# A nanobody against a Dokdonia HD-superfamily phosphohydrolase

The surface this nanobody covers is formed by two helical segments, far apart in sequence, and the loop residues that adjoin them. It is rich in threonine, with a hydrophobic patch flanked by charged side chains, and it belongs to a predicted metal-dependent phosphohydrolase of the HD superfamily from Dokdonia. All structures and outcomes here are computed, and none is measured.

Target sequence: MENKHIYQDWLSLTQTKHTTISAACFMEVEKQYTQPNRYYHTLDHVAQLFDQIKLLKHSKTEIRLLVHVALFHDVIYDYKSTDNEFQSAQFATKWLTTLGIEMTSVDSINDMIIATATHTSDCPLTKVFLDMDLSILGATPEKYQQYCNDIRKEYQKIPLFLYKQGRKRFLKQLLSRNWIFQTKHFQVAFEDNARKNMKKELEEYSK

Starting nanobody: EVQLVESGGGLVQAGGSLRLSCVASGIILSLEVMAWYRQPPGNERDWVATIFLDETVYADSVKGRFTVSRDNAKNTLYLQMNSLEPEDTATYYCWDVLKDIWGQGTLVTVSS

The two are predicted to dock like this:
């Protein structure tokens, strides 16, 4: 186990006891996030989500759900796959049940992970997670550029012209929404910067 | 070839006890993350307990009544079930979590 600080934060924030079983779970999670060809979808992404969750004023129960979702939501990630979120939810359900997490929480975590496929939901807590997951779009221009570079590296086997077409479609779809972010907090904090960043990237790809 | 074979099920009166066995071949149980599940008639499989090395976790519905143990020399996992209730009626399975291998199950019926 090389990422002990993320393991310790996961247990602390979820009030999960350290056991041989929790360690076995995290080692399987770590194995997935450290696969070759992960540049953005890494344990650093998970750690940044944990940092955002630490600032929230939600209940302890809600914090536990968000931290589990953050750890597992990208655990399966293959750039060629169309069901990464479903497979990540299955991975989470398997391990959280094995750890003895109660079933209503496991079901909620499963549904929240699946919702990351569309980044839309009617559930208030799910909206918070989806907005945190998208908050990189509204980061500083330097952080946004690093995110773009890392995503390109993950798709490096896709020819540039096809990558550009897919990326432009993604950007146009998000920019066509009335709001990219679903909660007022993230709208106030990130909406304007996200639109500036994404319009600039879209303009660069249109040259 | 990996096989898990459960045994020890049967009919028991409420308040009684049974011990289930899961004999493994093709793996070393002491090195595996192992679980017990149960499937009540007409329902889905429910998690009962997990064991890895010397640590165990139990579902709230069985905590204090059920105990998992392992005999490394016999490569056998046990589920000791005490204070049985009619709602404990189910087919009980052992499962290797990482290899995704299930046993065939053993039926426990608890009469009132």
């Amino acid at each position: 186990m090389e990422n002990k600080h993320i393991y310790q934060d996961w247990l602390s924030l979820t009030q999960t006891k350290h056991t041989t079983i929790s360690a076995a779970c995290f080692m399987e999670v770590e194995k997935q996030y450290t696969q070759p060809n992960r540049y953005y979808h890494t344990l650093d992404h998970v750690a940044q989500l944990f940092d955002q969750i630490k600032l929230l004023k939600h209940s302890k129960t809600e914090i536990r759900l968000l931290v589990h979702v953050a750890l597992f939501h990208d655990v399966i990630y293959d750039y060629k796959s169309t069901d990464n979120e479903f497979q990540s939810a299955q991975f989470a359900t398997k391990w959280l049940t094995t750890l003895g997490i109660e079933m209503t929480s496991v079901d909620s975590i499963n549904d929240m992970i699946i919702a990351t496929a569309t980044h839309t939901s009617d559930c208030p807590l799910t909206k918070v997670f989806l907005d945190m997951d998208l908050s990189i779009l509204g980061a500083t221009p330097e952080k946004y550029q690093q995110y773009c570079n890392d995503i390109r590296k993950e798709y490096q086997k896709i020819p540039l012209f096809l990558y550009k077409q897919g990326r432009k479609r993604f950007l146009k779809q998000l920019l066509s929404r009335n709001w990219i972010f679903q909660t007022k907090h993230f709208q106030v904090a990130f909406e304007d910067n996200a639109r500036k960043n994404m319009k600039k990237e879209l303009e660069e790809y249109s040259k | 070839e990996v096989q898990l074979v459960e045994s020890g099920g049967g009919l028991v009166q409420a308040g009684g006890s049974l011990r289930l066995s899961c004999v493994a071949s093709g793996i070393i149980l002491s090195l595996e993350v192992m679980a017990w599940y149960r499937q009540p008639p007409g329902n889905e499989r429910d998690w009962v307990a997990t064991i890895f090395l010397d640590e165990t976790v139990y579902a709230d519905s069985v905590k204090g009544r059920f105990t998992v143990s392992r005999d490394n020399a016999k490569n056998t996992l046990y589920l000791q079930m005490n204070s049985l209730e009619p709602e404990d009626t189910a087919t009980y399975y052992c499962w290797d979590v990482l290899k995704d291998i299930w046993g065939q199950g053993t039926l426990v019926t608890v009469s009132s």

Numbering runs sequentially along each chain and follows no antibody scheme. On the target, one helical segment carries T20, I21, A24 and E28, with T19 in the preceding loop. The other carries K94, W95, T97, T98 and L99, followed by G100 in a loop.

The binder's CDR2 lies mainly against the first segment, while its CDR3 meets E28 and the second. Binder T50 bridges the two, touching target I21 and T98 and hydrogen bonding to the T98 backbone, and framework W47 rests on target T97 and G100. Each mutant is made from the current lead, initially the starting nanobody, and is compared with it.

## L53Y

Binder L53, in CDR2, rests against target T20. The L53Y mutant is predicted to bind far worse. The model cannot place it reliably on the target, so there are no new contacts to read. A rigid aromatic ring may be too bulky beside T20, and the leucine stays.

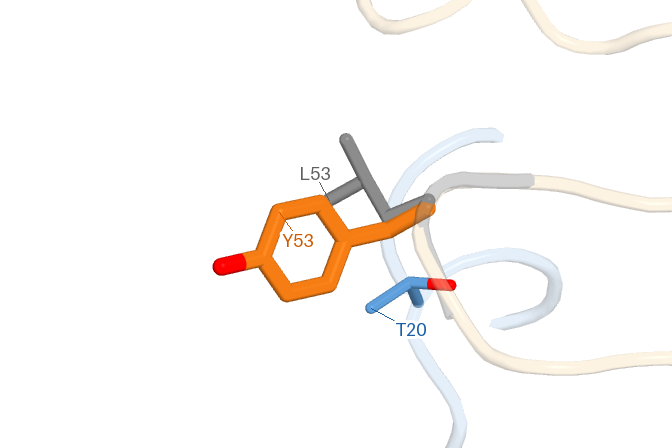
L53Y beside target T20, overlaid on the earlier pose, with the old side chain gray, the new one orange and the target blue. Dashes in these pictures mark polar contacts in a single prediction; some don't hold up in repeat predictions, and the text doesn't count them.

## V33T and V57I

Binder V33, in CDR1, grazes target A24 and T98, while V57, in CDR2, brushes target I21, L99 and G100. Given V33T and V57I, the model expects greatly diminished binding and settles on no clear arrangement. A hydroxyl in a greasy spot or an extra carbon in a tight one could be responsible, but the pair cannot be separated. Neither is kept.

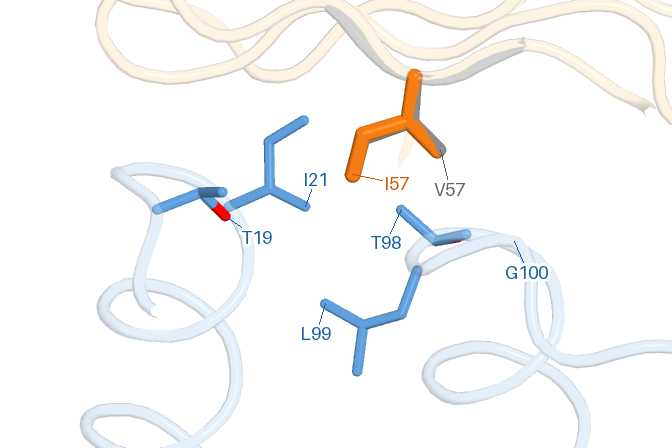
V57I overlaid on the earlier pose, with target T19, I21, T98, L99 and G100.

## V33M and W95R

Here the lightly engaged V33 changes together with the binder's own W95, a CDR3 residue lying against target K94. Relative to the current lead, predicted binding deteriorates sharply, and the docking becomes uncertain. Arginine would put a positive charge beside a lysine, where tryptophan offers a broad ring face. That is a plausible cost, although the longer methionine could also interfere. Both are dropped.

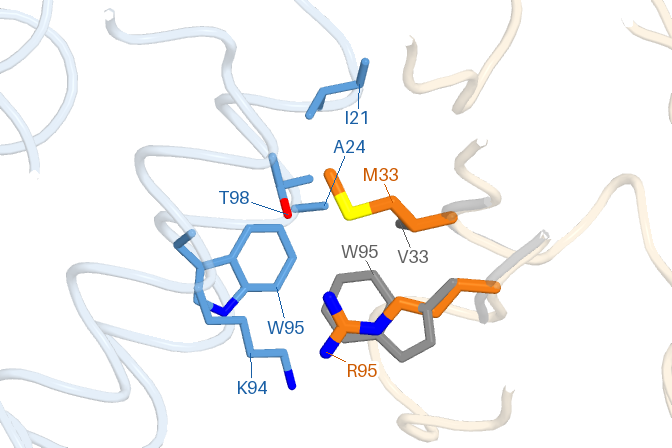
V33M and W95R overlaid on the earlier pose, with target I21, A24, K94, W95 and T98.

## S30G and L98F

Binder S30, in CDR1, makes no consistent contact, whereas L98, in CDR3, sits against target E28 and W95. In terms of predicted binding, S30G with L98F is a long step backward, leaving no dependable complex. Phenylalanine may crowd its target neighbours, or glycine may loosen CDR1. The starting design remains the lead.

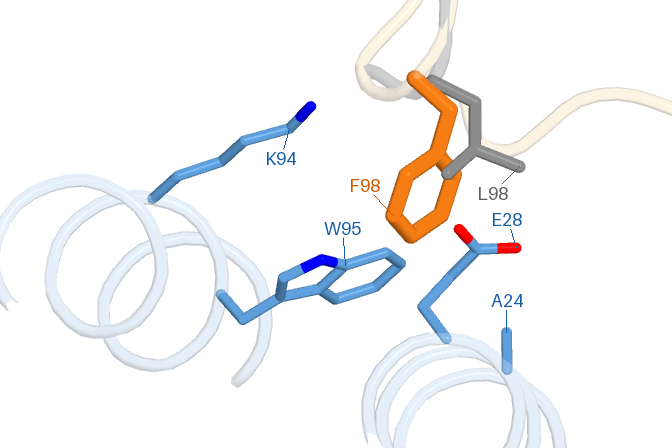
L98F overlaid on the earlier pose, with target A24, E28, K94 and W95.

## E55L

Binder E55, in CDR2, contacts target T19 and T20 and hydrogen bonds to both the backbone and the side chain of T20. The computed verdict on E55L is a heavy loss, with no well-defined binding mode. Leucine has no polar atoms in its side chain to satisfy these partners, which probably explains the result. The glutamate stays.

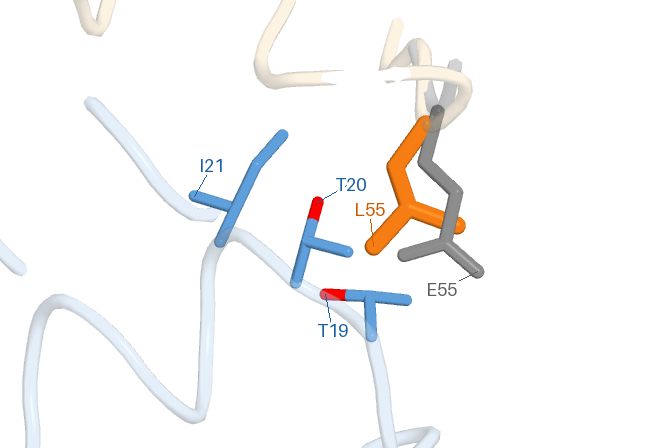
E55L overlaid on the earlier pose, with target T19, T20 and I21.

## L53G and L98V

This mutant shortens two binder leucines: L53, against target T20, and L98, against target E28 and W95. With L53G and L98V in place, predicted binding is stronger than for the current lead.

V98 keeps both of the leucine's partners, while G53 only skims T20. The contacts therefore offer no obvious explanation. Valine may fit more compactly, or glycine may let the CDR2 turn relax, and neither can be credited alone. Both mutations are carried forward in the new lead.

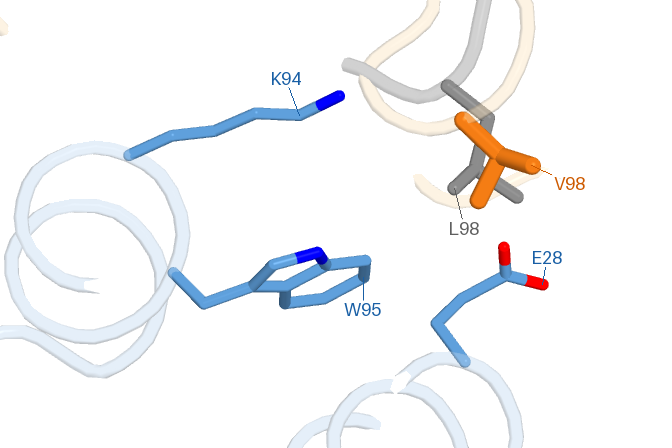
L98V with target E28, K94 and W95.

## G53E

Binder G53 has no side chain and makes only glancing contact with target T20. The G53E mutant probably binds better, according to the model.

E53 restores a full contact with T20. Elsewhere, binder V97 gains packing against target K94, while binder E55 loses its hydrogen bond to the T20 side chain but keeps the one to the backbone. A flexible glutamate can plausibly lay its methylenes against the threonine and leave its charge in solvent, which the rigid tyrosine could not imitate. E53 joins V98 in the lead.

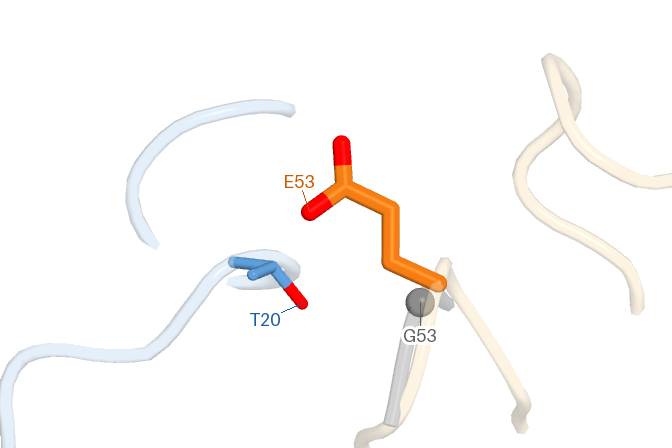
G53E beside target T20.

## F52K

Binder F52, in CDR2, covers target T20, I21 and A24, and its backbone hydrogen bonds to T20. Given F52K, the model expects severely diminished binding and finds no convincing placement. Lysine could in principle retain the backbone bond, so the likelier problem is replacing a flat hydrophobic ring with a charged chain over a largely nonpolar patch. The lead is unchanged.

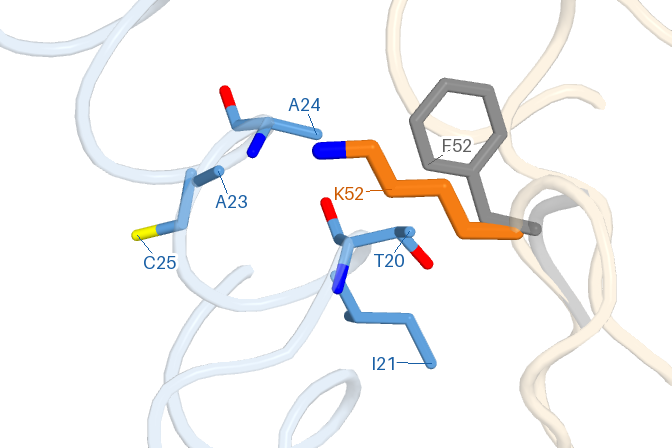
F52K overlaid on the earlier pose, with target T20, I21, A23, A24 and C25.

## F52Y and V98L

The binder's F52 ring, over target T20, I21 and A24, gains a hydroxyl, and V98, against target E28 and W95, reverts to leucine. Relative to the current lead, predicted binding falls steeply, and the pose is no longer trustworthy. Leucine at 98 was compatible with the starting complex, so suspicion falls on the hydroxyl, which may lack room or a partner. The mutant does not isolate it, however, and both mutations are discarded.

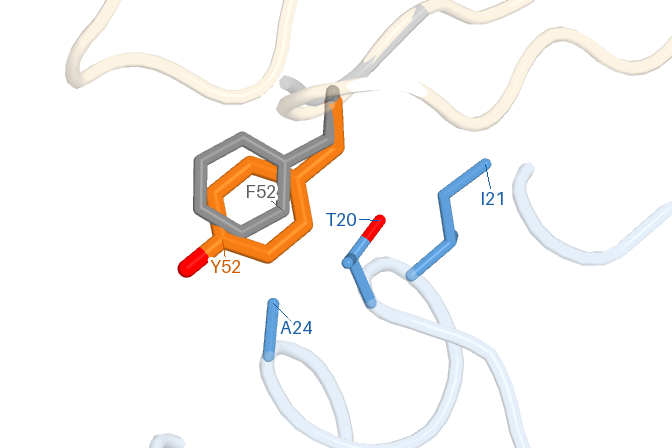
F52Y overlaid on the earlier pose, with target T20, I21 and A24.

## T56A and V57K

In the binder's CDR2, T56 has no persistent target contact, and V57 lies just within reach of target I21, L99 and G100. For predicted binding, T56A with V57K is a major step backward, and no reliable interface emerges. Lysine would bring a charge toward nonpolar residues, while alanine might weaken the local strand. The earlier pair containing V57I also fared badly, so valine may fit closely here, but neither mutant tests it alone. The lead keeps T56 and V57.

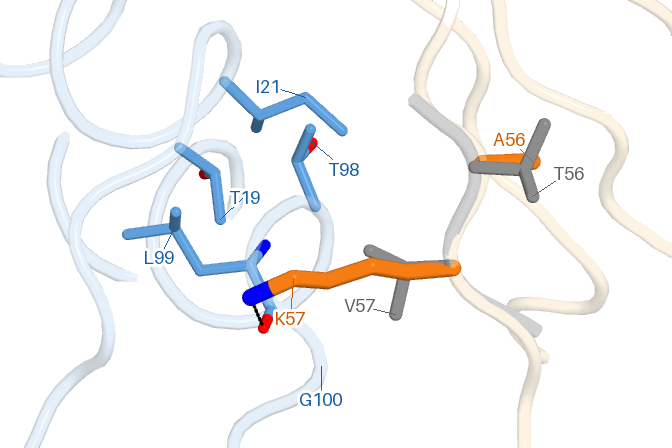
V57K and T56A with target T19, I21, T98, L99 and G100.

## F52R and V57L

Both binder residues lie near target I21, with F52 also covering T20 and A24, and V57 lightly touching L99 and G100. The computed verdict on F52R with V57L is a large loss, with the nanobody's position unresolved. Arginine is flat at its tip but charged, and probably suits this patch no better than lysine. Leucine's different shape may add to the cost. Neither is retained.

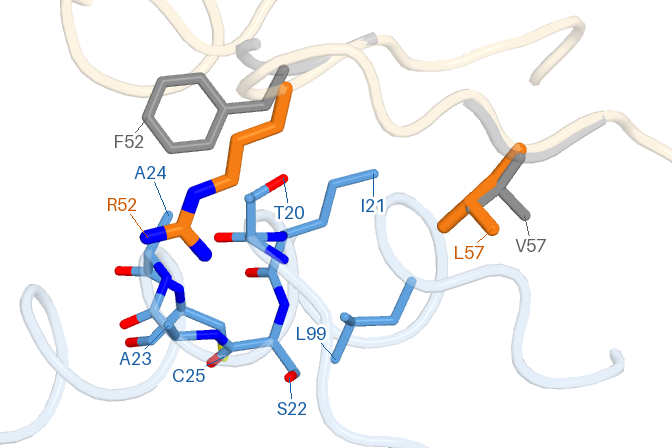
F52R and V57L overlaid on the earlier pose, with target T20, I21, S22, A23, A24, C25 and L99.

## E55M

In the current lead, binder E55 contacts target T19 and T20 and hydrogen bonds to the T20 backbone. With E55M in place, predicted binding is much weaker, and no credible complex forms in the model. Methionine has similar reach and flexibility but is a poor hydrogen bond acceptor, suggesting that filling the space is insufficient. The mutation is set aside.

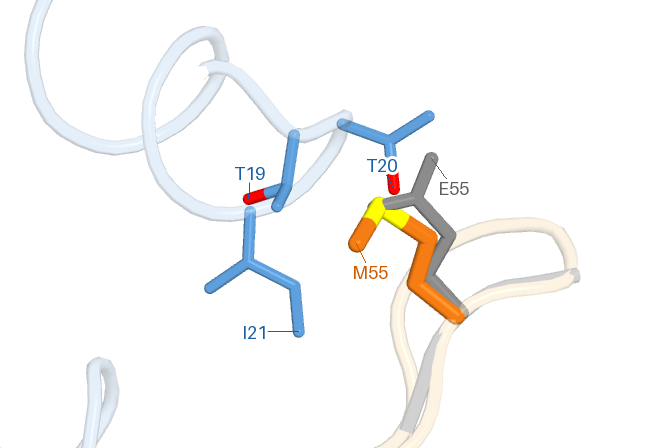
E55M overlaid on the earlier pose, with target T19, T20 and I21.

## E53T and V98P

Binder E53 leans on target T20, and V98 on target E28 and W95. The E53T and V98P mutant is expected to bind far worse, and its orientation is uncertain. Proline removes a backbone NH and constrains CDR3 right beside binder V97, whose backbone bonds to target K94. Branched threonine might also sit awkwardly in the CDR2 turn. Either could account for the result, and the lead keeps E53 and V98.

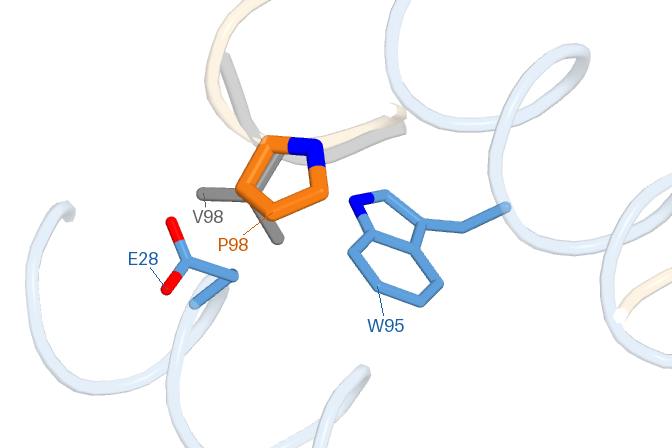
V98P overlaid on the earlier pose, with target E28 and W95.

## E55N

Binder E55, against target T19 and T20 and bonded to the T20 backbone, becomes a shorter, neutral amide. Given E55N, the model expects greatly reduced binding and offers no dependable geometry. Asparagine can form hydrogen bonds, so polarity alone seems inadequate, and the loss of charge may matter. The lead stands.

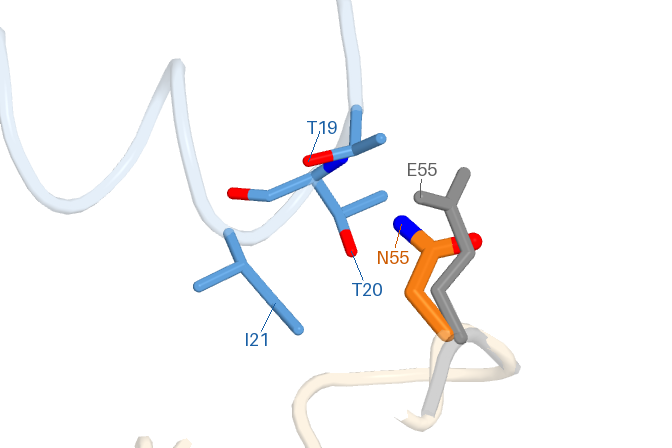
E55N overlaid on the earlier pose, with target T19, T20 and I21.

## E55T

The same binder glutamate, at target T19 and T20, is exchanged for a small, branched side chain with a hydroxyl. Relative to the current lead, predicted binding deteriorates badly, with no settled pose. A neutral hydroxyl is probably a poor substitute for a carboxylate at the T20 backbone. This mutation is also left behind.

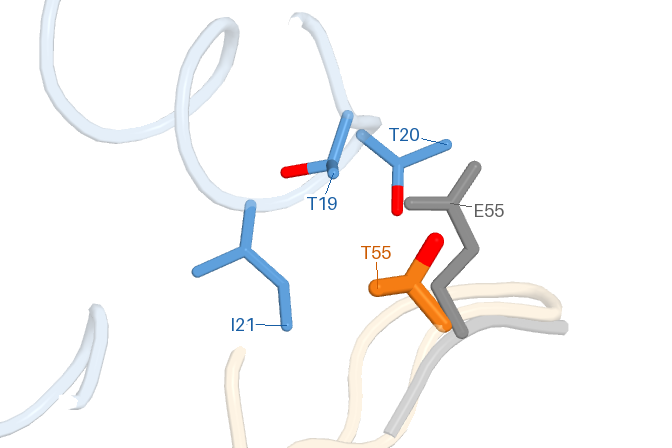
E55T overlaid on the earlier pose, with target T19, T20 and I21.

## E55D

This mutation removes a methylene from binder E55, which touches target T19 and T20 and bonds to the T20 backbone. In terms of predicted binding, E55D is an improvement over the current lead.

D55 keeps those interactions, adds contact with target I21 and recovers the hydrogen bond to the T20 side chain. T20 lies at the start of a helix, where exposed backbone NH groups and the helix dipole favor a negative charge. Aspartate probably caps this end more snugly than glutamate. The nearly identical shape of asparagine, which fared so poorly, points to the carboxylate itself. D55 joins E53 and V98 in the lead.

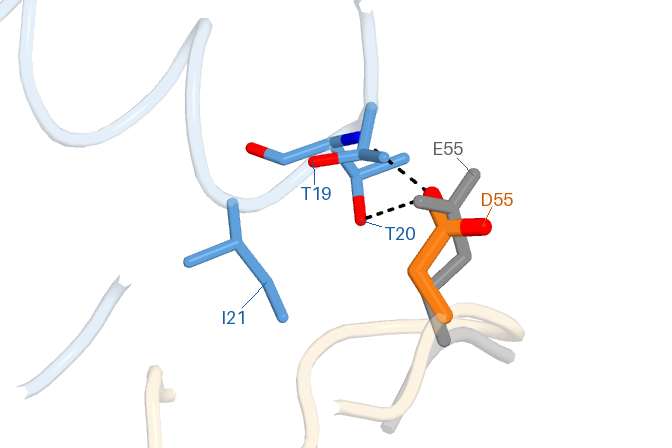
E55D with target T19, T20 and I21.

## V97E

Binder V97, in CDR3, nestles against target K94, W95 and T98, with a backbone hydrogen bond to K94. The computed verdict on V97E is a severe loss, and the complex becomes ill defined. Although a lysine is nearby, the valine seems to occupy a mostly nonpolar niche, where burying a carboxylate would cost more than a salt bridge could return. V97 stays.

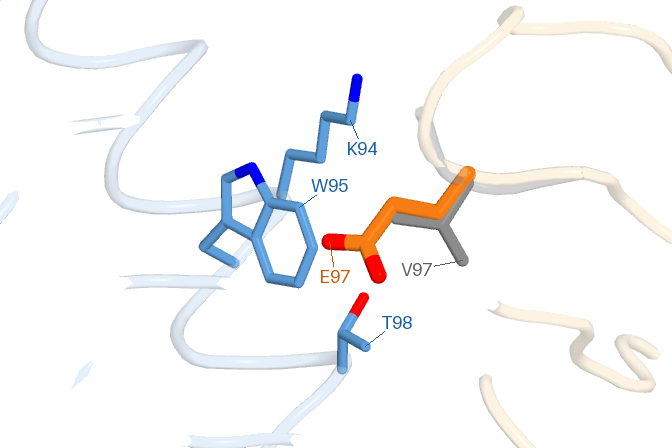
V97E overlaid on the earlier pose, with target K94, W95 and T98.

## F52N

Binder F52, spread over target T20, I21 and A24 and bonded through its backbone to T20, becomes a small polar residue. With F52N in place, predicted binding is far weaker, and the model cannot position the nanobody with confidence. Asparagine is neutral, so unwanted charge cannot explain every loss at this position. The common thread appears to be the loss of a wholly nonpolar ring. F52 is retained.

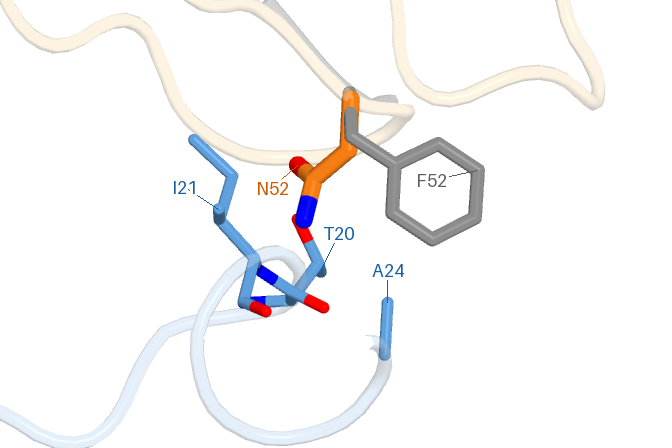
F52N overlaid on the earlier pose, with target T20, I21 and A24.

## The resulting design

The best design overall carries L53E, E55D and L98V, with position 53 reached by way of glycine. It is predicted to bind far better than the starting nanobody, and its interface is modelled with confidence. Binder V33, though unchanged, now rests against target W95.

Final sequence: EVQLVESGGGLVQAGGSLRLSCVASGIILSLEVMAWYRQPPGNERDWVATIFEDDTVYADSVKGRFTVSRDNAKNTLYLQMNSLEPEDTATYYCWDVVKDIWGQGTLVTVSS

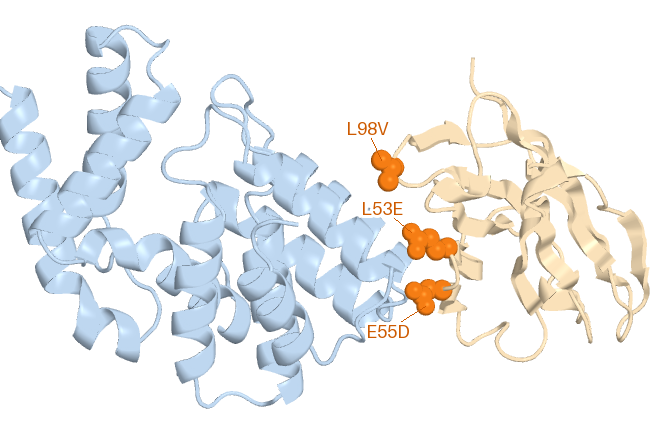
The whole final complex, with the target pale blue, the binder pale orange and the side chains that differ from the start as orange spheres.

## What this target wants from a binder

At the helix beginning with target T20, the predictions favor a carboxylate at binder position 55, preferably aspartate, over all the neutral replacements tried. Beside it, they favor phenylalanine at 52 to cover target T20, I21 and A24. Position 53 is more permissive: leucine, glycine and glutamate all give a modelled complex, with glutamate preferred to glycine and tyrosine strongly disfavored.

Around target E28, K94, W95 and T98, the predictions favor compact hydrophobic side chains at binder 97 and 98. Valine serves at both, although its benefit at 98 is never isolated. Binder W95 against target K94, and the valines at 33 and 57, are best retained on the weaker evidence of paired mutations. Binder W47 and T50 contribute to both the starting and final interfaces but are untested.

The clearest things to avoid, by these predictions, are removing the charge at binder 55, putting a polar or charged side chain at 52, adding an aromatic ring at 53 and introducing an acid at 97.